Nanobody substitutions against ribosomal silencing factor RsfS

The target is ribosomal silencing factor RsfS from Saprospira: MNKQELSQKEEKMPQLQDLLAVAVEAMQDRKAVNIVSLDLSGVDEASTNIFLICHGTSSTHINGIAKNIEKALWEQLGERPNHTEGKQGGHWRLLDYFTLVIHVFNEEKRKFYNLEGLWSDADRKEYPTL

The starting nanobody, numbered sequentially along its chain, is: EVQLVESGGGVVQPGGSLRLSCAASGFTFSLGPMYWYRQAAGIERELIASIGSGGSANYVDSVKGRFTISRDNSENTMYLQMNSLRAEDTGLYYCATDLYSGGRMNTVWGQGTLVTVSS

Predicted structure:
Amino acid sequence: MNKQELSQKEEKMPQLQDLLAVAVEAMQDRKAVNIVSLDLSGVDEASTNIFLICHGTSSTHINGIAKNIEKALWEQLGERPNHTEGKQGGHWRLLDYFTLVIHVFNEEKRKFYNLEGLWSDADRKEYPTL
Amino acid sequence: EVQLVESGGGVVQPGGSLRLSCAASGFTFSLGPMYWYRQAAGIERELIASIGSGGSANYVDSVKGRFTISRDNSENTMYLQMNSLRAEDTGLYYCATDLYSGGRMNTVWGQGTLVTVSS
Repeated sequence: MNKQELSQKEEKMPQLQDLLAVAVEAMQDRKAVNIVSLDLSGVDEASTNIFLICHGTSSTHINGIAKNIEKALWEQLGERPNHTEGKQGGHWRLLDYFTLVIHVFNEEKRKFYNLEGLWSDADRKEYPTL
Repeated sequence: EVQLVESGGGVVQPGGSLRLSCAASGFTFSLGPMYWYRQAAGIERELIASIGSGGSANYVDSVKGRFTISRDNSENTMYLQMNSLRAEDTGLYYCATDLYSGGRMNTVWGQGTLVTVSS
């Protein structure tokens, strides 16, 4: 393979903005409730850049939201999560994409864990829903 | 440089129609949702329509059945077809999206295009 062919085969790597755009849309497509991001880039003890948080109204809804996020990130960007939690439960799903960590809660667990209060120094953004 | 530029606003009689356009540049338009907002005098900007990358559209009740949002990912352009216009539709119309850029999540807005519905 010559040098020209190698340079034309440069791998495309998803950026955080692409991960966020796809994940937010996937949440909206499944009517996730109260979509919020916490930008942790200004917080010294944080190991990730963004928490993206929403909730669903039932275990089926929560799992459907999480599955749609995984499907969308794989189909559009070729990304699989680095780590996941809560696959067999119905109360909370965590999808870790390294720079972006996604939480899909039920409302009670969202209030209990209170990530938004714990990280009150993070820049908080709400996303539109219709 | 990220830009959103609205066009197509104007003056129209009640019951009339207008088509707004939003030309986008400087980001991956084909990924993620896009939005139309409007702002009447003395009122906060309100979300009126959204559209996903695949064309799935949602509307507030006040515009359902009268407005149609669409997008053409090959032209990096979003549209709002407005039919059966009413006086209360008068306002400045903005296209918007949310982008992570410069180390922050930002809402990116166009400059707006003015729609006036009057007899």

Every structure and binding outcome here is a computed prediction, not a measurement.

1. Could you tell me whether Asn58Leu, Asp98Leu and Asn106Glu together are likely to hurt the interaction? The binder's Asn58 hydrogen-bonds to target Lys31 and touches Leu130. Its Asp98 lies against target Tyr127 and forms a salt bridge with Lys125, which binder Asn106 grazes. Result: Yes, they are predicted to hurt it badly. The variant finds no reliable binding position. Trading two polar partners for leucines may be the cause, but the three substitutions cannot be judged separately.

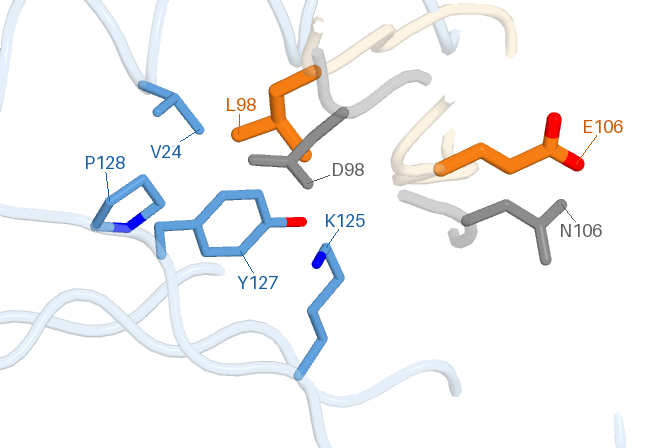
Asp98Leu and Asn106Glu are shown near target Lys125 and Tyr127, with old side chains gray, new ones orange and target residues blue. The close-ups each come from a single predicted structure, whose polar contacts are dashed; only those that persist from model to model count as bonds in the text.

2. Gly52, in the binder's CDR2 loop, only brushes target Glu25. Is the Gly52Glu variant a stronger binder than the starting design? Result: No, it is predicted to be far weaker. No convincing complex forms in the model. A plausible reason is that a long, negatively charged side chain now sits beside the target's own glutamate, which would repel it.

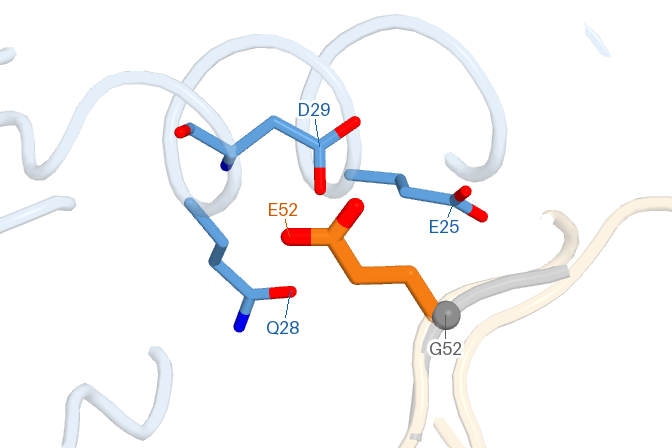
Gly52Glu is shown near target Glu25, Gln28 and Asp29.

3. Does the design gain or lose affinity with Pro33Asn, Asp98Met and Tyr100Glu? Binder Pro33 rests on target Glu25 and Gln28, binder Asp98 pairs with target Lys125, and binder Tyr100 covers target Leu16, Gln17, Leu20 and Ile50. Result: It loses a great deal of predicted affinity. Its placement becomes uncertain. Removing a salt bridge and putting a charge on a largely hydrophobic patch could both contribute, as could loosening the loop that proline stiffens.

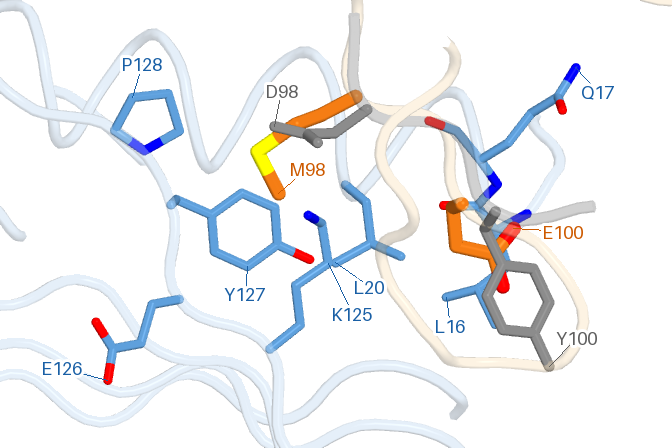
Tyr100Glu and Asp98Met appear with target Leu16, Leu20, Lys125 and Tyr127.

4. Tyr100Leu, Met105Leu and Thr107Ile would impair recognition of the target: true? Alongside Tyr100 in the binder's CDR3, Met105 leans on target Leu20, Lys125 and Tyr127, while binder Thr107 hydrogen-bonds to that same lysine. Result: True, modelled recognition is severely impaired. There is no dependable complex to inspect. The variant gives up an aromatic ring and a hydrogen-bonding partner for the lysine, and aliphatic side chains may be poor replacements for either.

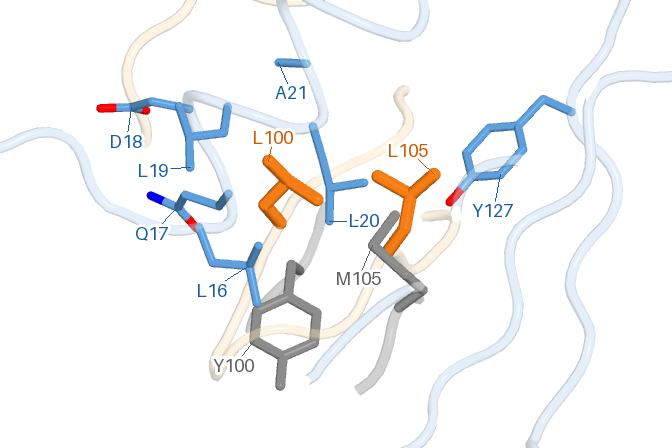
Tyr100Leu and Met105Leu appear with target Leu16, Gln17, Leu20 and Tyr127.

5. In the binder's CDR1, Gly32 hydrogen-bonds through its backbone to target Glu25. Is Gly32Gln an upgrade? Result: Yes, a predicted upgrade, and this variant becomes the best design so far. The glutamine settles against Ala21 on a target helix. Glycine has no side chain to offer there, so the benefit may come from covering more of the helix surface.

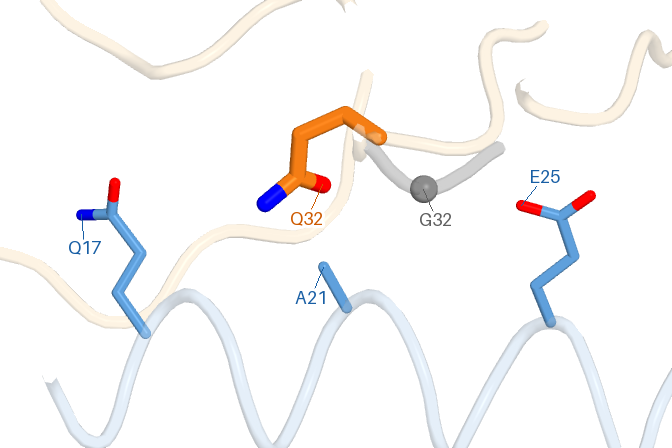
Gly32Gln is shown with target Gln17, Ala21 and Glu25.

6. Would you expect Ser101His, Met105Leu and Asn106Gly to hurt the interaction? Binder Ser101 and Asn106 just reach target Gln17 and Lys125 respectively, while binder Met105 contacts target Leu20, Lys125 and Tyr127. Result: No, they are predicted to help, and all three join Gln32 in the best design so far. Leu105 fits against target Leu20, Ile50 and Lys125. On the binder, His101 makes no lasting contact and Gly106 still skims the lysine. A better fit or a more flexible loop could explain the gain, though no one substitution can claim it.

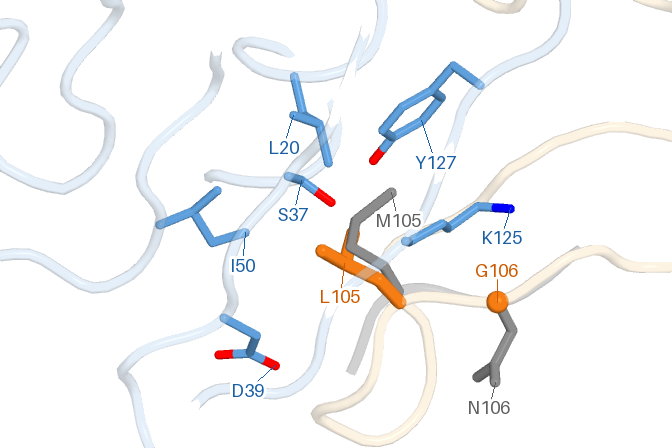
Met105Leu and Asn106Gly are drawn with target Leu20, Ile50, Lys125 and Tyr127.

7. Binder Tyr35 hydrogen-bonds to target Gln28 and lies against Pro128. Is the Tyr35Phe variant a stronger binder than the best design so far? Result: No, its computed binding is far weaker. The model cannot place it with any certainty. Phenylalanine keeps the ring and lacks only the hydroxyl, which suggests that the bond to target Gln28 is an important anchor.

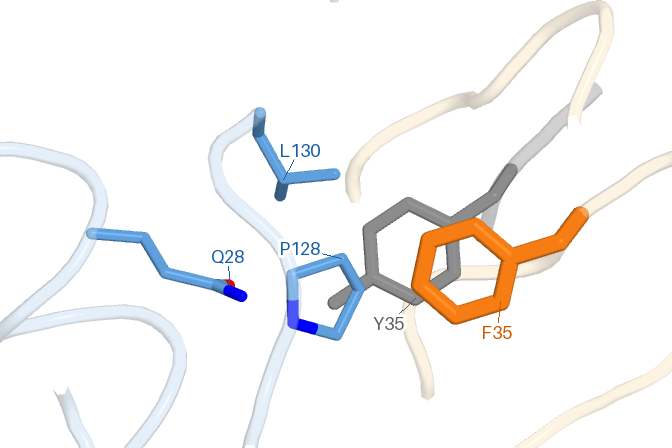
Tyr35Phe is shown with target Gln28, Pro128 and Leu130.

8. Is affinity gained or lost with Gly52Lys, Tyr100Phe and Arg104Lys? Binder Gly52 grazes target Glu25, and binder Arg104 forms a salt bridge with target Asp123. Binder Tyr100 now touches target Leu16, Gln17 and Ile50, with a backbone hydrogen bond to Gln17. Result: Predicted affinity is lost. Lys52 meets target Glu25 and Gln28 and forms a salt bridge with Asp29, but Phe100 retains only target Ile50, and Lys104 drops the arginine's salt bridge. Elsewhere, new hydrogen bonds reach target Asp18 and Leu130, while the one to Lys31 disappears. The losses seem to outweigh the additions, so new contacts alone do not guarantee a better design.

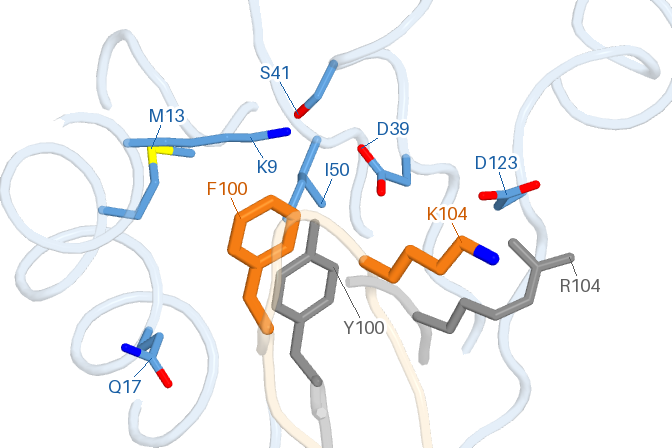
Tyr100Phe and Arg104Lys appear with target Gln17, Asp39, Ile50 and Asp123.

9. Gly52Ser, at the binder glycine that lightly touches target Glu25, would impair recognition: true? Result: Not true; predicted recognition stays about steady, and the best design so far keeps its glycine. The serine makes fuller contact with Glu25, and binder Leu105 picks up target Asp39. A small, neutral side chain appears to be tolerated where glutamate is not, without adding much.

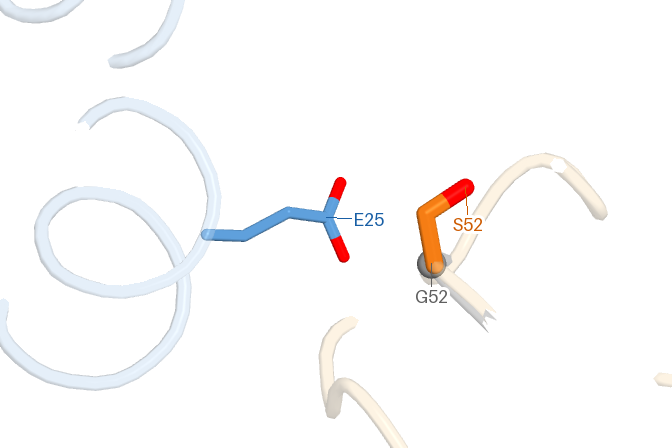
Gly52Ser is shown beside target Glu25.

10. Binder Leu105 sits against target Leu20, Ile50 and Lys125. Is Leu105Asn an upgrade? Result: Yes, it is a computed upgrade, and Asn105 is carried forward. The asparagine hydrogen-bonds to target Ser37 and Tyr127. Although methionine and leucine both find hydrophobic neighbours here, the site also offers hydroxyl groups. A short amide that can both donate and accept hydrogen bonds probably suits them better.

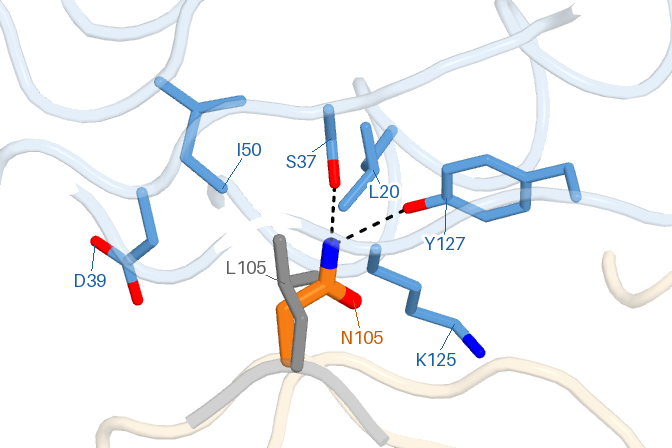
Leu105Asn is drawn with target Leu20, Ser37, Ile50 and Tyr127.

11. Could you say whether Pro33Tyr, Ser53Asn and Tyr100Asn are likely to hurt the interaction? Target Glu25 touches binder Pro33 and hydrogen-bonds to both the backbone and side chain of binder Ser53. Binder Tyr100 holds target Leu16, Gln17 and Ile50. Result: Yes, the predicted damage is large. No trustworthy binding arrangement emerges. Larger residues may disturb the bonds around Glu25 just as CDR3 loses its tyrosine ring, but their shares of the loss are unknown.

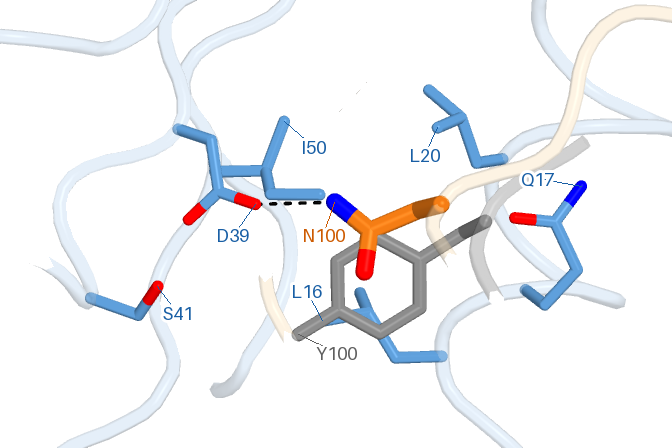
Tyr100Asn is shown with target Leu16, Gln17 and Ile50.

12. Now take Tyr100His alone, changing the binder ring that lies on target Leu16, Gln17 and Ile50. Is this variant a stronger binder than the best design so far? Result: No, it is predicted to be weaker. Histidine keeps the contacts with Leu16 and Ile50 and the backbone bond to Gln17, but no longer nestles against that glutamine. Its smaller, more polar ring probably covers the patch less well.

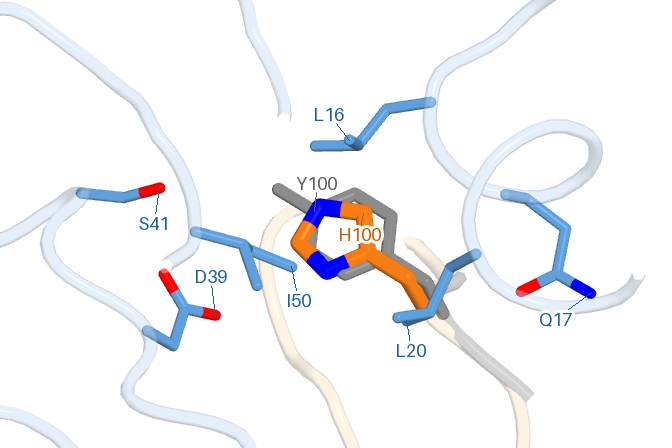
Tyr100His appears with target Leu16, Gln17 and Ile50.

13. Does the variant with Gly52Thr, Tyr100Leu and Asn105Leu gain or lose affinity? Binder Gly52 brushes target Glu25, binder Tyr100 spans target Leu16, Gln17 and Ile50, and binder Asn105 bonds to target Ser37 and Tyr127. Result: It loses heavily in predicted affinity. Thr52 meets target Glu25, and binder Arg104 gains a salt bridge to target Asp123, but Leu100 touches only target Leu16, and Leu105 only target Leu20. Reversing step 10 likely accounts for part of the loss, and the missing ring may add to it.

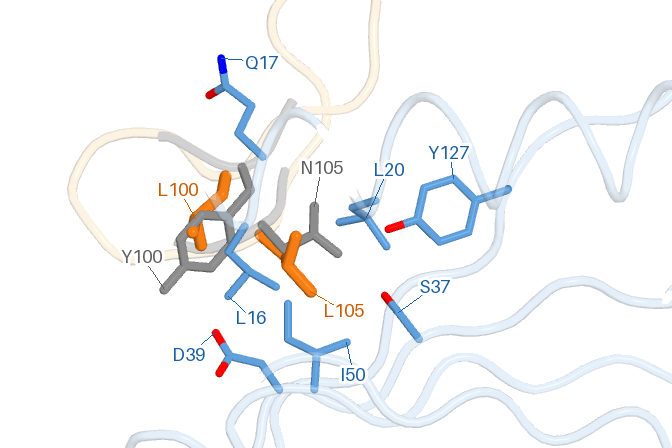
Asn105Leu and Tyr100Leu are drawn with target Leu16, Leu20, Ser37 and Tyr127.

14. Binder Tyr59 makes only glancing contact with target Leu130. Is it true that Tyr59Gln would impair recognition? Result: Not true; modelled recognition is about the same, and the substitution is not kept. The glutamine has no persistent target contact. This position seems to lie at the rim of the interface, with little to lose.

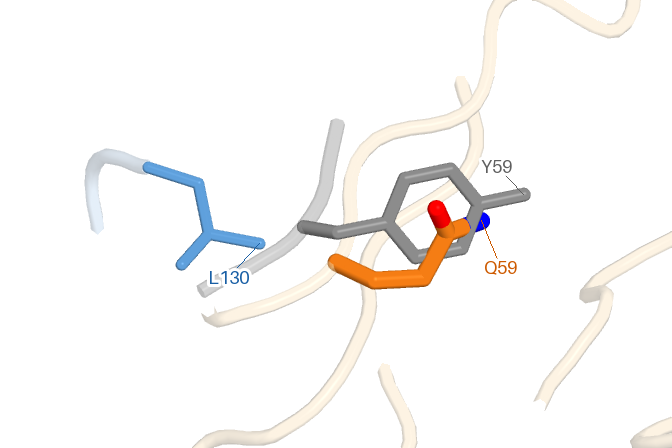
Tyr59Gln is shown near target Leu130.

15. Are Tyr35Leu, Asn105Asp and Gly106Asn together an upgrade? Binder Tyr35 engages target Gln28 and Pro128, binder Asn105 bonds to target Ser37 and Tyr127, and binder Gly106 skims target Lys125. Result: No, they are a steep predicted downgrade. Leu35 hardly reaches target Leu130, and the new Asp105 and Asn106 merely graze target Lys125. Losing hydrogen bonds from both CDR1 and CDR3 is a likely cause, consistent with steps 7 and 10.

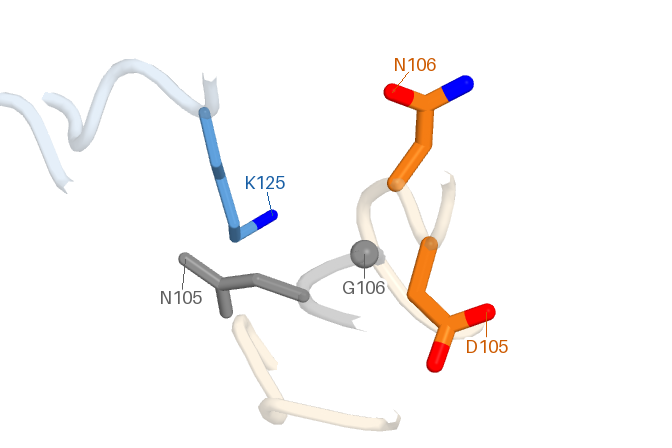
Asn105Asp and Gly106Asn appear near target Lys125.

16. Binder Thr107 hydrogen-bonds to target Lys125. May I ask whether Thr107Leu is likely to hurt the interaction? Result: Yes, it is expected to hurt greatly. The leucine rests on target Pro128, binder Tyr100 reaches target Asp39, and the backbone of binder Gly106 bonds to the lysine. However, Tyr100 loses its backbone bond to target Gln17, and binder Asn105 loses its bonds to target Ser37 and Tyr127. The threonine may therefore help hold much of CDR3 in position.

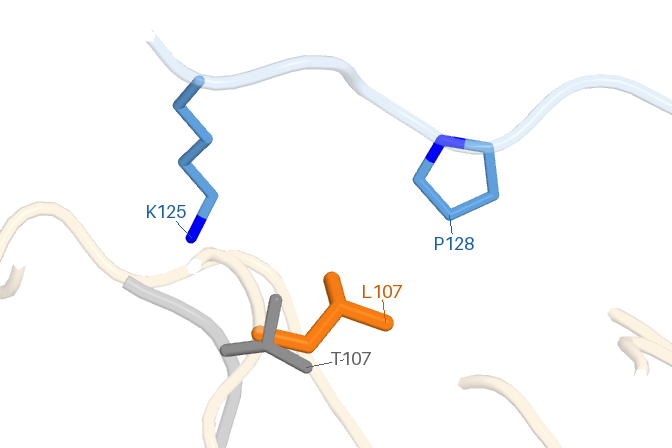
Thr107Leu is shown with target Lys125 and Pro128.

17. Binder Pro33 lies against target Glu25. Does the Pro33Phe variant gain or lose affinity? Result: It loses predicted affinity. The phenylalanine touches both Glu25 and Gln28 on the target, so the contacts do not explain the decline. Proline's restricted backbone may help shape CDR1 in a way that a larger side chain cannot replace.

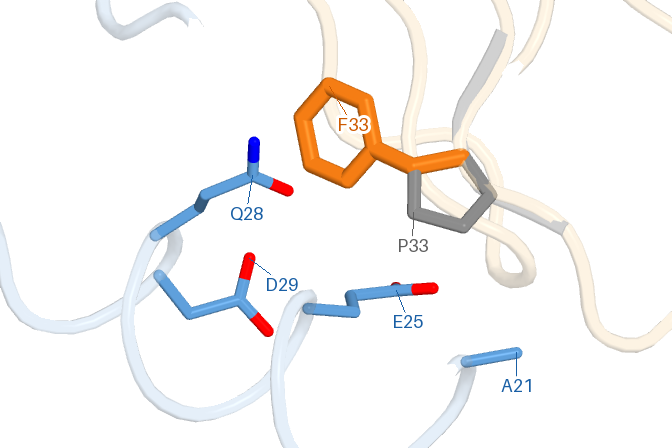
Pro33Phe is drawn with target Ala21, Glu25, Gln28 and Asp29.

18. Binder Leu99 rests against target Gln17, and the claim is that Leu99Ile would impair recognition. True? Result: Not true; predicted recognition holds roughly level, and leucine stays. Isoleucine touches the same glutamine, which suggests that the branching of this side chain matters little.

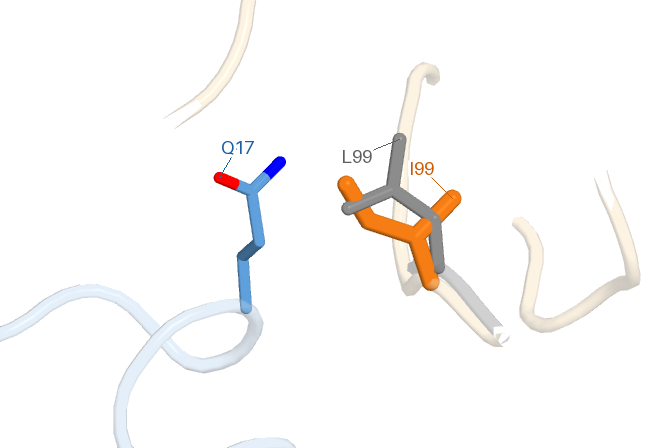
Leu99Ile is shown beside target Gln17.

The best design overall is the one from step 10. It differs from the start by Gly32Gln, Ser101His, Met105Asn and Asn106Gly, and is predicted to bind far better, with a confidently modelled interface.

Its sequence is: EVQLVESGGGVVQPGGSLRLSCAASGFTFSLQPMYWYRQAAGIERELIASIGSGGSANYVDSVKGRFTISRDNSENTMYLQMNSLRAEDTGLYYCATDLYHGGRNGTVWGQGTLVTVSS

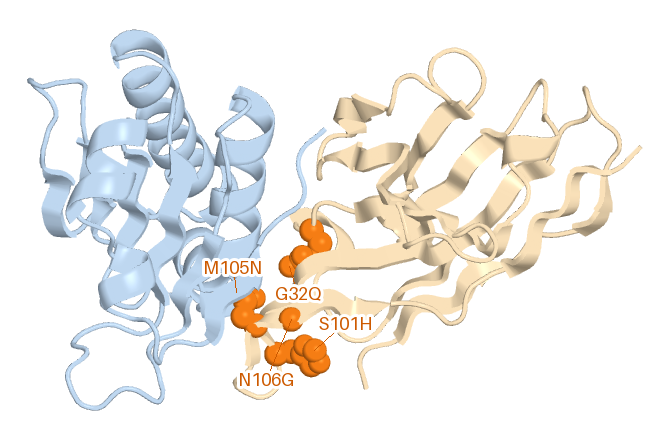
The whole final complex is shown with the target pale blue, the binder pale orange and the side chains that differ from the start as orange spheres.

What, then, does this target want from a binder? Along its helical face, the predictions favor a tyrosine at binder position 35 to hydrogen-bond with target Gln28, and a proline at 33 against target Glu25, which binder Ser53 also holds. They prefer glutamine to glycine at 32, although its contact with target Ala21 is not a steady feature of the final model. Binder Leu47 and Asn58 border the site at target Leu130.

In CDR3, the predictions favor tyrosine at 100 over target Leu16, Gln17 and Ile50, asparagine at 105 for target Ser37 and Tyr127, and threonine at 107 for target Lys125. Binder Asp98 adds a salt bridge to that lysine, though it is never changed alone, and His101 and Gly106 likewise have support only as part of a group.

Binder positions 59 and 99 appear to allow some variation, and 52 accepts glycine or serine. The predictions argue against glutamate at 52, a bulky ring at 33, a smaller side chain at 100, and hydrophobic replacements that remove the hydrogen bonds at 35, 105 or 107.